# Editing a nanobody against the C-type lectin domain of lymphocyte antigen 75

The target was a C-type lectin domain of human lymphocyte antigen 75, an endocytic receptor also called DEC-205.

Target sequence: NDASSDKMCPPDEGWKRHGETCYKIYEDEVPFGTNCNLTITSRFEQEYLNDLMKKYDKSLRKYFWTGLRDVDSCGEYNWATVGGRRRAVTFSNWNFLEPASPGGCVAMSTGKSVGKWEVKDCRSFKALSICKK

Starting nanobody (VHH) sequence: QVQLVESGGGLVQAGGSLRLSCAASGFTSDPLFMGWYRQAPGKQRELVAAIFSDGSTKYGDSVKGRFTISRGNAKNTVYLQMNSLSVEDTAVYYCARAVLLGGDPRYPVYRMYWGQGTQVTVSS

In silico complex, binder last:
């Protein structure tokens, strides 16, 4: 039903529907957390995101932020949520031997290992965003 | 409570060798992997070497063939043998230990623990 799907995930605003969730790519390259804090809670959600990123970034050179960071620089990465609450990781997709440092923010690559999580500097590294509602 | 203590750092002449050690204590489970990472002034921390629970190893491109990671008995100690050192190897070297928290074996959920680091300085 196109009308029901359009109401939930307005395509003219850039939203794409997947199940009961809407996703939108923001094309500006920004520091961590500028547009949203994406949580990824399952392998199936990660696989969908991989496909979305591959379709968007044919160059395979872009990064996309997750909402994952190590706030206290203690080596523990948690999902950042609205209101500053921390949610534990229940699914992970770390790239080879990541996280490579404490205290960073986590982006997804689109290279050979599309969707794999890598630690980047939260302020100086710029990446695209995927938001969901 | 849990602790990773690096030792063996110091000053060494270019072309020389050095052996780092990392002792883990207070952990209640075996690591998913342990490894060495390094950070030179003004640079991002990078992987040097890692050893997994099954004994397999991985190395950063710049150290392949020169560095060897190995593990002591009981998986609580790791070593890094560094040969043919150059000034580009000057950095603080950090021991890391990945502790499994759960998850699918292909997508493990783990937490990294880090040591305080040991300075390696290579003089020309």
């Amino acid at each position: 039903n196109d009308a029901s799907s359009d109401k939930m995930c307005p395509p003219d605003e850039g939203w794409k529907r997947h199940g009961e969730t809407c996703y939108k790519i923001y094309e500006d390259e920004v520091p961590f957390g500028t547009n949203c804090n994406l949580t990824i809670t399952s392998r199936f959600e990660q696989e969908y995101l991989n496909d979305l990123m591959k379709k968007y970034d044919k160059s395979l050179r872009k990064y996309f932020w997750t909402g994952l960071r190590d706030v206290d620089s203690c080596g523990e990465y948690n999902w950042a949520t609205v209101g500053g609450r921390r949610r534990a990781v229940t699914f992970s997709n770390w790239n080879f031997l990541e996280p490579a440092s404490p205290g960073g923010c986590v982006a997804m690559s689109t290279g050979k290992s599309v969707g794999k999580w890598e630690v980047k500097d939260c302020r100086s590294f710029k990446a695209l965003s995927i938001c969901k509602k | 409570q849990v602790q990773l203590v690096e030792s063996g750092g110091g000053l060494v002449q270019a072309g020389g060798s050095l052996r780092l050690s990392c002792a883990a204590s207070g952990f209640t489970s075996d690591p998913l992997f342990m490894g060495w990472y390094r950070q030179a002034p003004g640079k991002q921390r990078e992987l040097v070497a890692a050893i997994f629970s099954d004994g397999s190893t991985k190395y950063g491109d710049s150290v392949k063939g020169r560095f060897t990671i190995s593990r002591g008995n009981a998986k609580n100690t790791v070593y890094l043998q560094m040969n043919s050192l150059s000034v580009e190897d000057t950095a603080v070297y950090y021991c890391a230990r990945a502790v499994l928290l759960g998850g699918d074996p292909r997508y493990p959920v783990y937490r990294m623990y880090w040591g305080q680091g040991t300075q390696v300085t290579v003089s020309s």

Numbering is sequential along each chain and follows no antibody scheme. The site consisted mostly of target loops, chiefly V89 to P102 and C74 to E76, bordered by helical R43 and E47. Binder residues F33, L47, A50, F52 and K58 gathered around target L97, framework residues met target A100 to P102, and CDR3 covered much of the rest.

All structures were computed, and every effect on binding reflects a prediction model's assessment of the interface rather than a measurement. Each mutant was compared with its parent, the best design up to that point.

## Mutant 1: R106->E

This edit reversed the charge of CDR3 residue R106, which had no consistent contact with the target. It was predicted to be tolerated, and the starting design remained the parent. E106 found no partner either, while binder V109 lost touch with target V89. Charge at this position seemed to matter little.

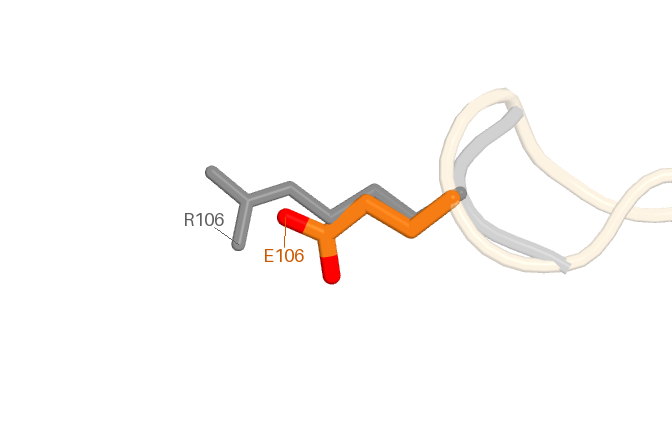
R106->E, with the old side chain gray and the new one orange; target residues, blue in other close-ups, are too distant to be drawn. Here and below, any dashes link polar atoms that lie close in one sampled model; the description keeps to bonds found in a majority of the models.

## Mutant 2: R106->Y

The same unengaged arginine became an aromatic tyrosine. Predicted binding was about the same, so the parent was kept. Y106 did not engage the target, and binder R45, Y107 and V109 lost contact with target P102, N93 and V89, respectively. Those contacts apparently contributed little.

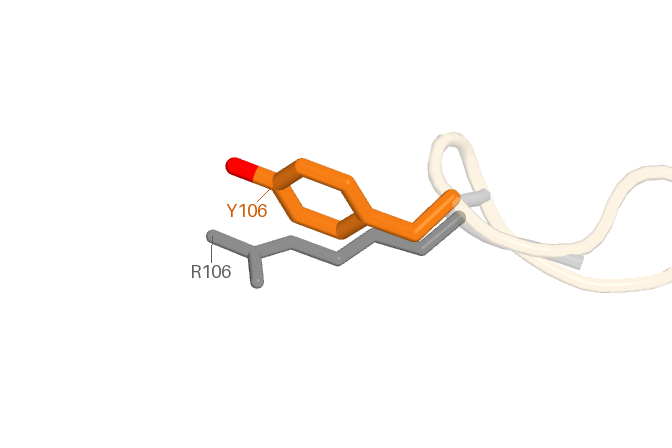
R106->Y, with no target residue near enough to be drawn.

## Mutant 3: F33->Y and Y110->R

In CDR1, F33 rested against target L97. In CDR3, Y110 lay against target W94 and hydrogen-bonded to the backbone of E98. The double mutant was predicted to bind more weakly and was set aside.

Y33 still met L97, and R110 still met W94 but lacked the backbone bond. Binder D104 gained a salt bridge to target R43 and binder Y107 a hydrogen bond to target E47, while binder R111 lost its salt bridge to target E76. The lost polar contacts may have outweighed the new ones, or the added hydroxyl may have suited the leucine poorly.

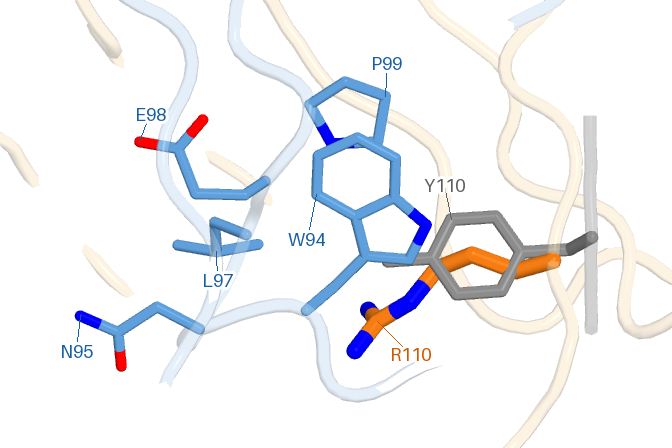
Y110->R beside target W94, N95, L97, E98 and P99.

## Mutant 4: K58->Y and Y110->R

Here the replacement of Y110, the partner of target W94 and E98, came with an edit to CDR2 residue K58, which lay along target F96 and L97. Affinity was expected to stay about level, and neither edit was carried forward.

Y58 touched both of the lysine's partners. R110 met W94 and hydrogen-bonded to the target backbone at N95 and E98, although binder R45, V109 and R111 each lost some packing. The edits could each have been neutral or could have offset one another.

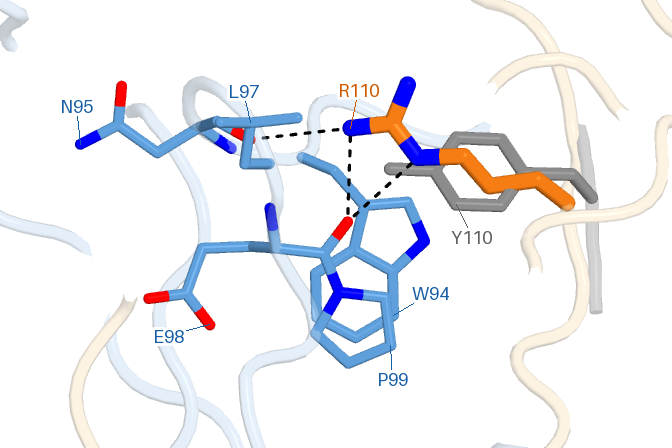
Y110->R in mutant 4, with target W94, N95 and L97 to P99.

## Mutant 5: F52->V and Y107->D

F52 in CDR2 contacted target L97, and Y107 in CDR3 spanned target R43, F91 and N93. Removing both rings was predicted to be tolerated, which left the parent in place.

V52 only grazed target F96, while D107 stayed against F91 and formed a salt bridge with R43. That charge pair may have compensated for lost packing, or the rings may have been dispensable.

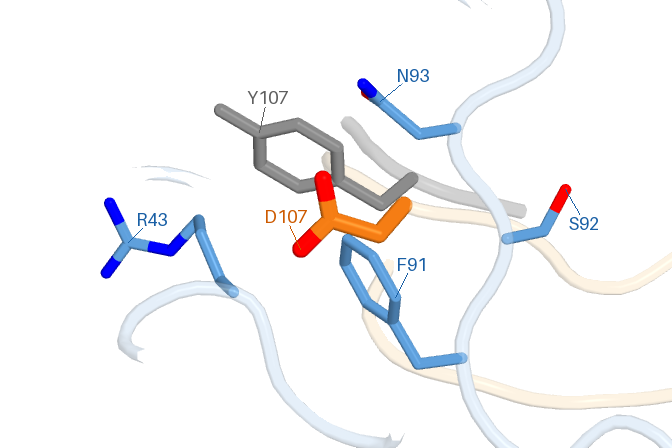
Y107->D among target R43, F91, S92 and N93.

## Mutant 6: M112->F

CDR3 residue M112 sat against target P99. With phenylalanine there, the nanobody was predicted to bind much more weakly, and the edit was dropped.

F112 still reached P99, but neighboring R111 lost its hydrogen bond to the backbone of target C74, and binder V109 left target V89. A rigid ring probably fitted less easily than flexible methionine and disturbed the adjoining loop.

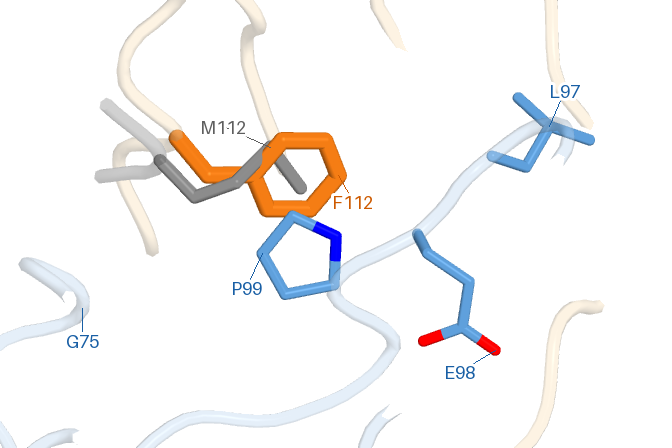
M112->F near target G75, L97, E98 and P99.

## Mutant 7: V109->I

This edit slightly lengthened CDR3 residue V109, which touched target V89 and F91. Little change in affinity was expected, and the parent stood. I109 contacted target T90 instead, and binder R111 lost both its packing and its salt bridge with target E76. That salt bridge therefore looked nonessential.

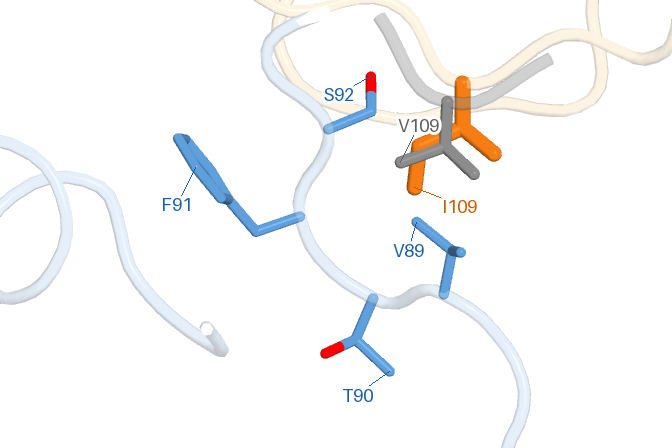
V109->I alongside target V89, T90, F91 and S92.

## Mutant 8: K58->Y

The lysine lying along target F96 and L97 was now replaced on its own. The mutant was predicted to bind more tightly and became the parent.

Y58 had the same partners, so the gain plausibly came from a better match: an aromatic ring offers a broad surface to nonpolar side chains without bringing a charge near them. By comparison, Y110->R appeared to have cancelled this benefit in mutant 4, despite its extra hydrogen bond.

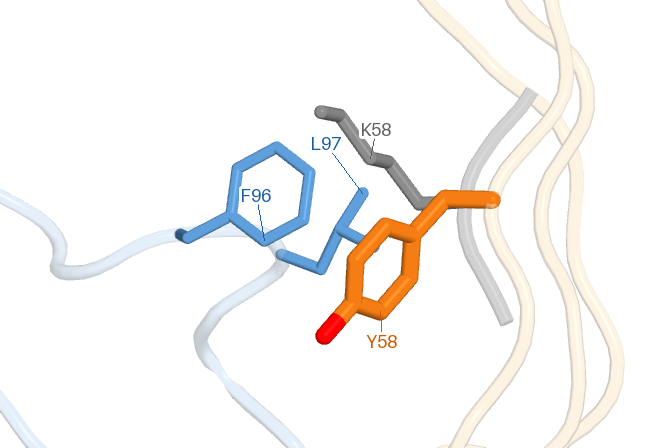
K58->Y next to target F96 and L97.

## Mutant 9: Y58->L and Y107->M

Two tyrosines gave way to nonaromatic hydrophobic residues. In the parent, Y58 contacted target F96 and L97, and Y107 contacted target R43 and F91. The pair was predicted to be severely damaging and was discarded.

The binder could not be placed reliably on the target, so no contacts explained the result. Losing the ring at 58 was a plausible cause, but the edits were not separated.

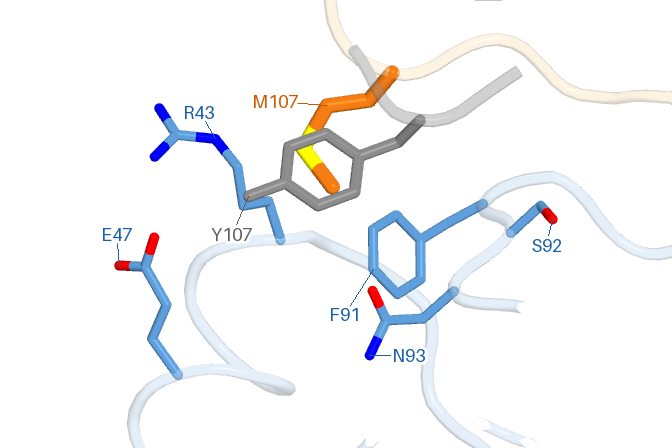
Y107->M with target R43, E47 and F91 to N93.

## Mutant 10: S29->F and M112->V

S29 in CDR1 had no lasting target contact, while M112 adjoined target P99. Together the edits were expected to enhance affinity slightly, and both entered the parent alongside Y58.

F29 remained unengaged, and V112 preserved the contact with P99. Compact valine may have fitted beside the proline where phenylalanine had been too bulky, although the small gain could not be assigned to either edit.

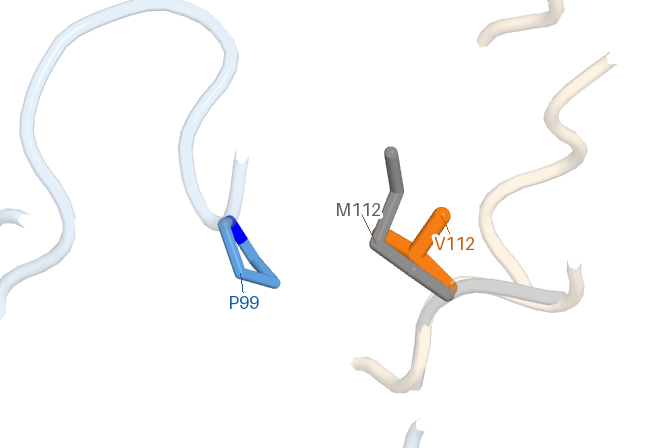
M112->V beside target P99.

## Mutant 11: F33->V and R106->I

F33 bordered target L97, and in this parent R106 lay near the similarly charged target R43. A large reduction in affinity was predicted, so the parent was retained.

I106 made no consistent contact and V33 still touched L97, but the binder shifted. Its L47 came away from target L97 and its R45 from target S101 and P102. Binder Y37 now leaned on L97, and binder Q44 hydrogen-bonded to target S124 and the D121 backbone. Since position 106 had accepted other edits, the smaller side chain at 33 was the likelier cause, though it was not tested alone.

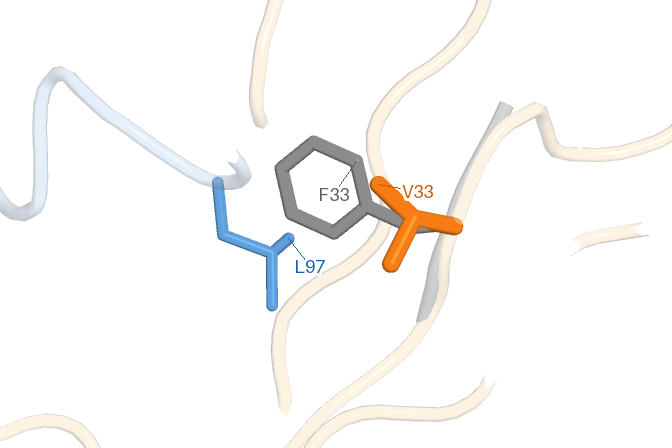
F33->V at target L97, with the old binder superimposed on the new pose.

## Mutant 12: Y58->M

Methionine replaced the tyrosine that covered target F96 and L97. This mutant was predicted to bind far more weakly and was not kept.

M58 reached only F96, while binder Y110 added packing against target E98. Hydrophobicity alone seemed insufficient at 58, perhaps because a flexible chain could not reproduce the flat face of a ring.

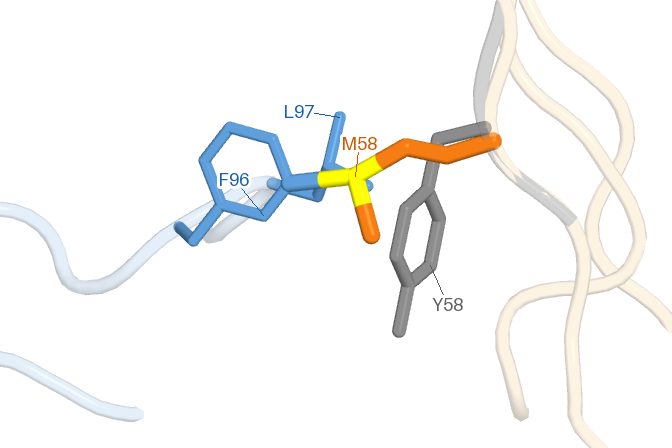
Y58->M with target F96 and L97.

## Mutant 13: Y107->D and Y110->I

Both edits fell in CDR3, where Y107 touched target R43 and F91, and Y110 engaged target W94 and the E98 backbone. The combination was predicted to be strongly damaging, leaving the parent unchanged.

D107 kept its partners and again formed a salt bridge with R43. I110 merely brushed target S92 and W94 and made no backbone bond, and binder V109 moved from target F91 to T90. Because D107 had been tolerated in mutant 5, suspicion fell mainly on isoleucine, which lacks tyrosine's reach and hydroxyl.

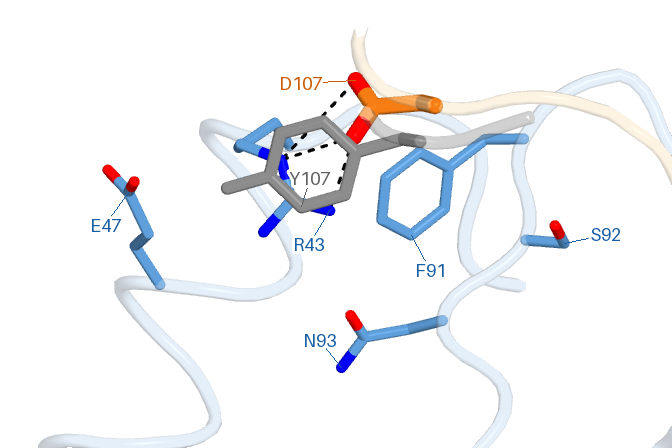
Y107->D near target R43, E47, F91, S92 and N93.

## Mutant 14: Y58->K

This edit restored the original lysine in place of the ring facing target F96 and L97. It was expected to reduce affinity, and Y58 stayed.

K58 touched both residues, with small packing changes at binder R45, V109 and R111. The result mirrored mutant 8 and again suggested that the kind of surface offered here mattered even when the partners were identical.

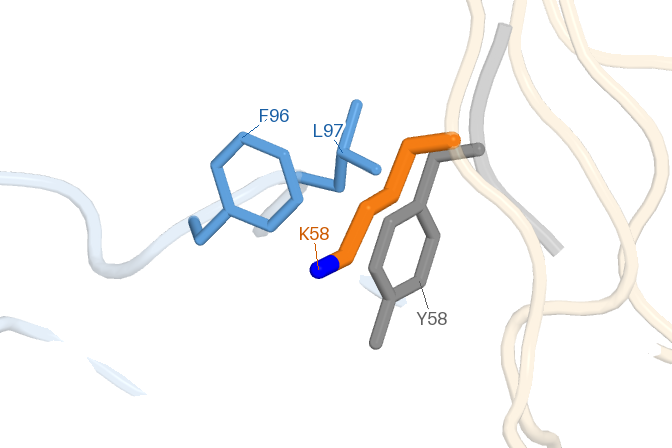
Y58->K facing target F96 and L97.

## Mutant 15: R111->H

CDR3 residue R111 hydrogen-bonded to the backbone of target C74 and lay against E76. Histidine was predicted to weaken binding greatly and was rejected.

No dependable model of the complex emerged, so new contacts could not be assigned. Histidine may have been too short to reach C74, a reading consistent with the loss of that bond in mutant 6.

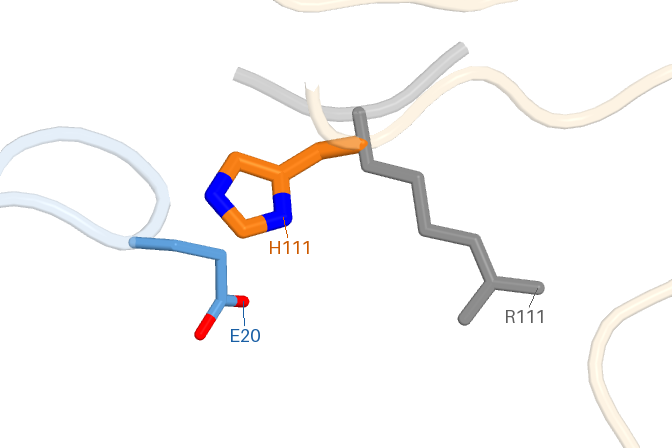
R111->H near target E20, with the old binder superimposed on the new pose.

## Mutant 16: F52->L

In this parent, F52 contacted both target F96 and L97. The change to leucine was predicted to be advantageous, and the mutant became the parent.

L52 made only glancing contact with those residues, and binder Y58 lost L97 while keeping F96. The contacts did not explain the gain, although a smaller side chain might have eased crowding in CDR2.

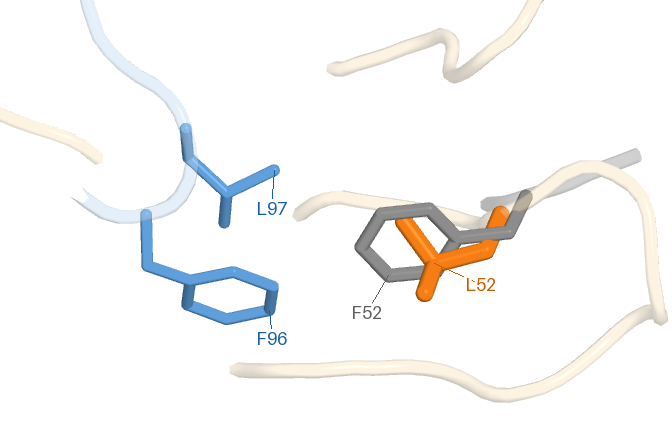
F52->L beside target F96 and L97.

## Mutant 17: Y58->I and Y110->L

Branched aliphatic residues replaced Y58, which rested on target F96, and Y110, which met target W94 and bonded to the E98 backbone. Much weaker binding was predicted, and neither edit was adopted.

The modelled placement was too uncertain to interpret. The outcome agreed with earlier losses on replacing these tyrosines, but each edit's share was unknown.

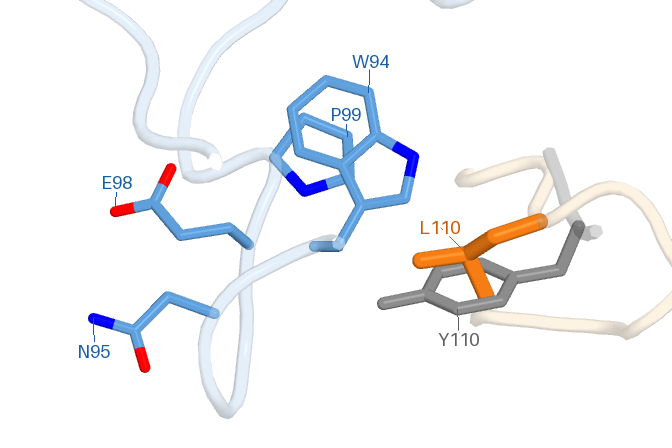
Y110->L with target W94, N95, E98 and P99.

## The final design and what the target favored

The best design was mutant 16, carrying S29->F, F52->L, K58->Y and M112->V. It was predicted to bind much more tightly than the starting nanobody, and its interface was modelled with confidence.

Final sequence: QVQLVESGGGLVQAGGSLRLSCAASGFTFDPLFMGWYRQAPGKQRELVAAILSDGSTYYGDSVKGRFTISRGNAKNTVYLQMNSLSVEDTAVYYCARAVLLGGDPRYPVYRVYWGQGTQVTVSS

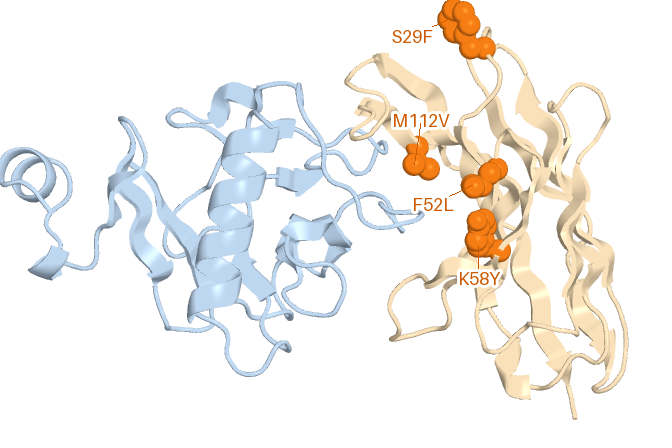
The final complex, with the target pale blue, the binder pale orange and the side chains that differ from the start as orange spheres.

The predictions favored a nonpolar cradle for target L97, built from binder F33, L47 and A50, with tyrosine at 58 against target F96 and leucine in preference to phenylalanine at 52. Binder Y37 bonded to the L97 backbone and, with R45 and W114, covered target A100 to P102. These framework positions were never edited.

In CDR3, the predictions favored side chains able to reach the target backbone: Y110, lying against W94 and bonding to E98, and R111, bonding to C74. Valine or methionine at 112 suited target P99. Binder positions 106, 107 and 109 looked more permissive, and salt bridges to target R43 or E76 brought no clear predicted benefit.

The computed results argued against nonaromatic residues at 58, a bulky ring at 112 and histidine at 111. On the less direct evidence of paired edits, they also argued against replacing F33 or Y110.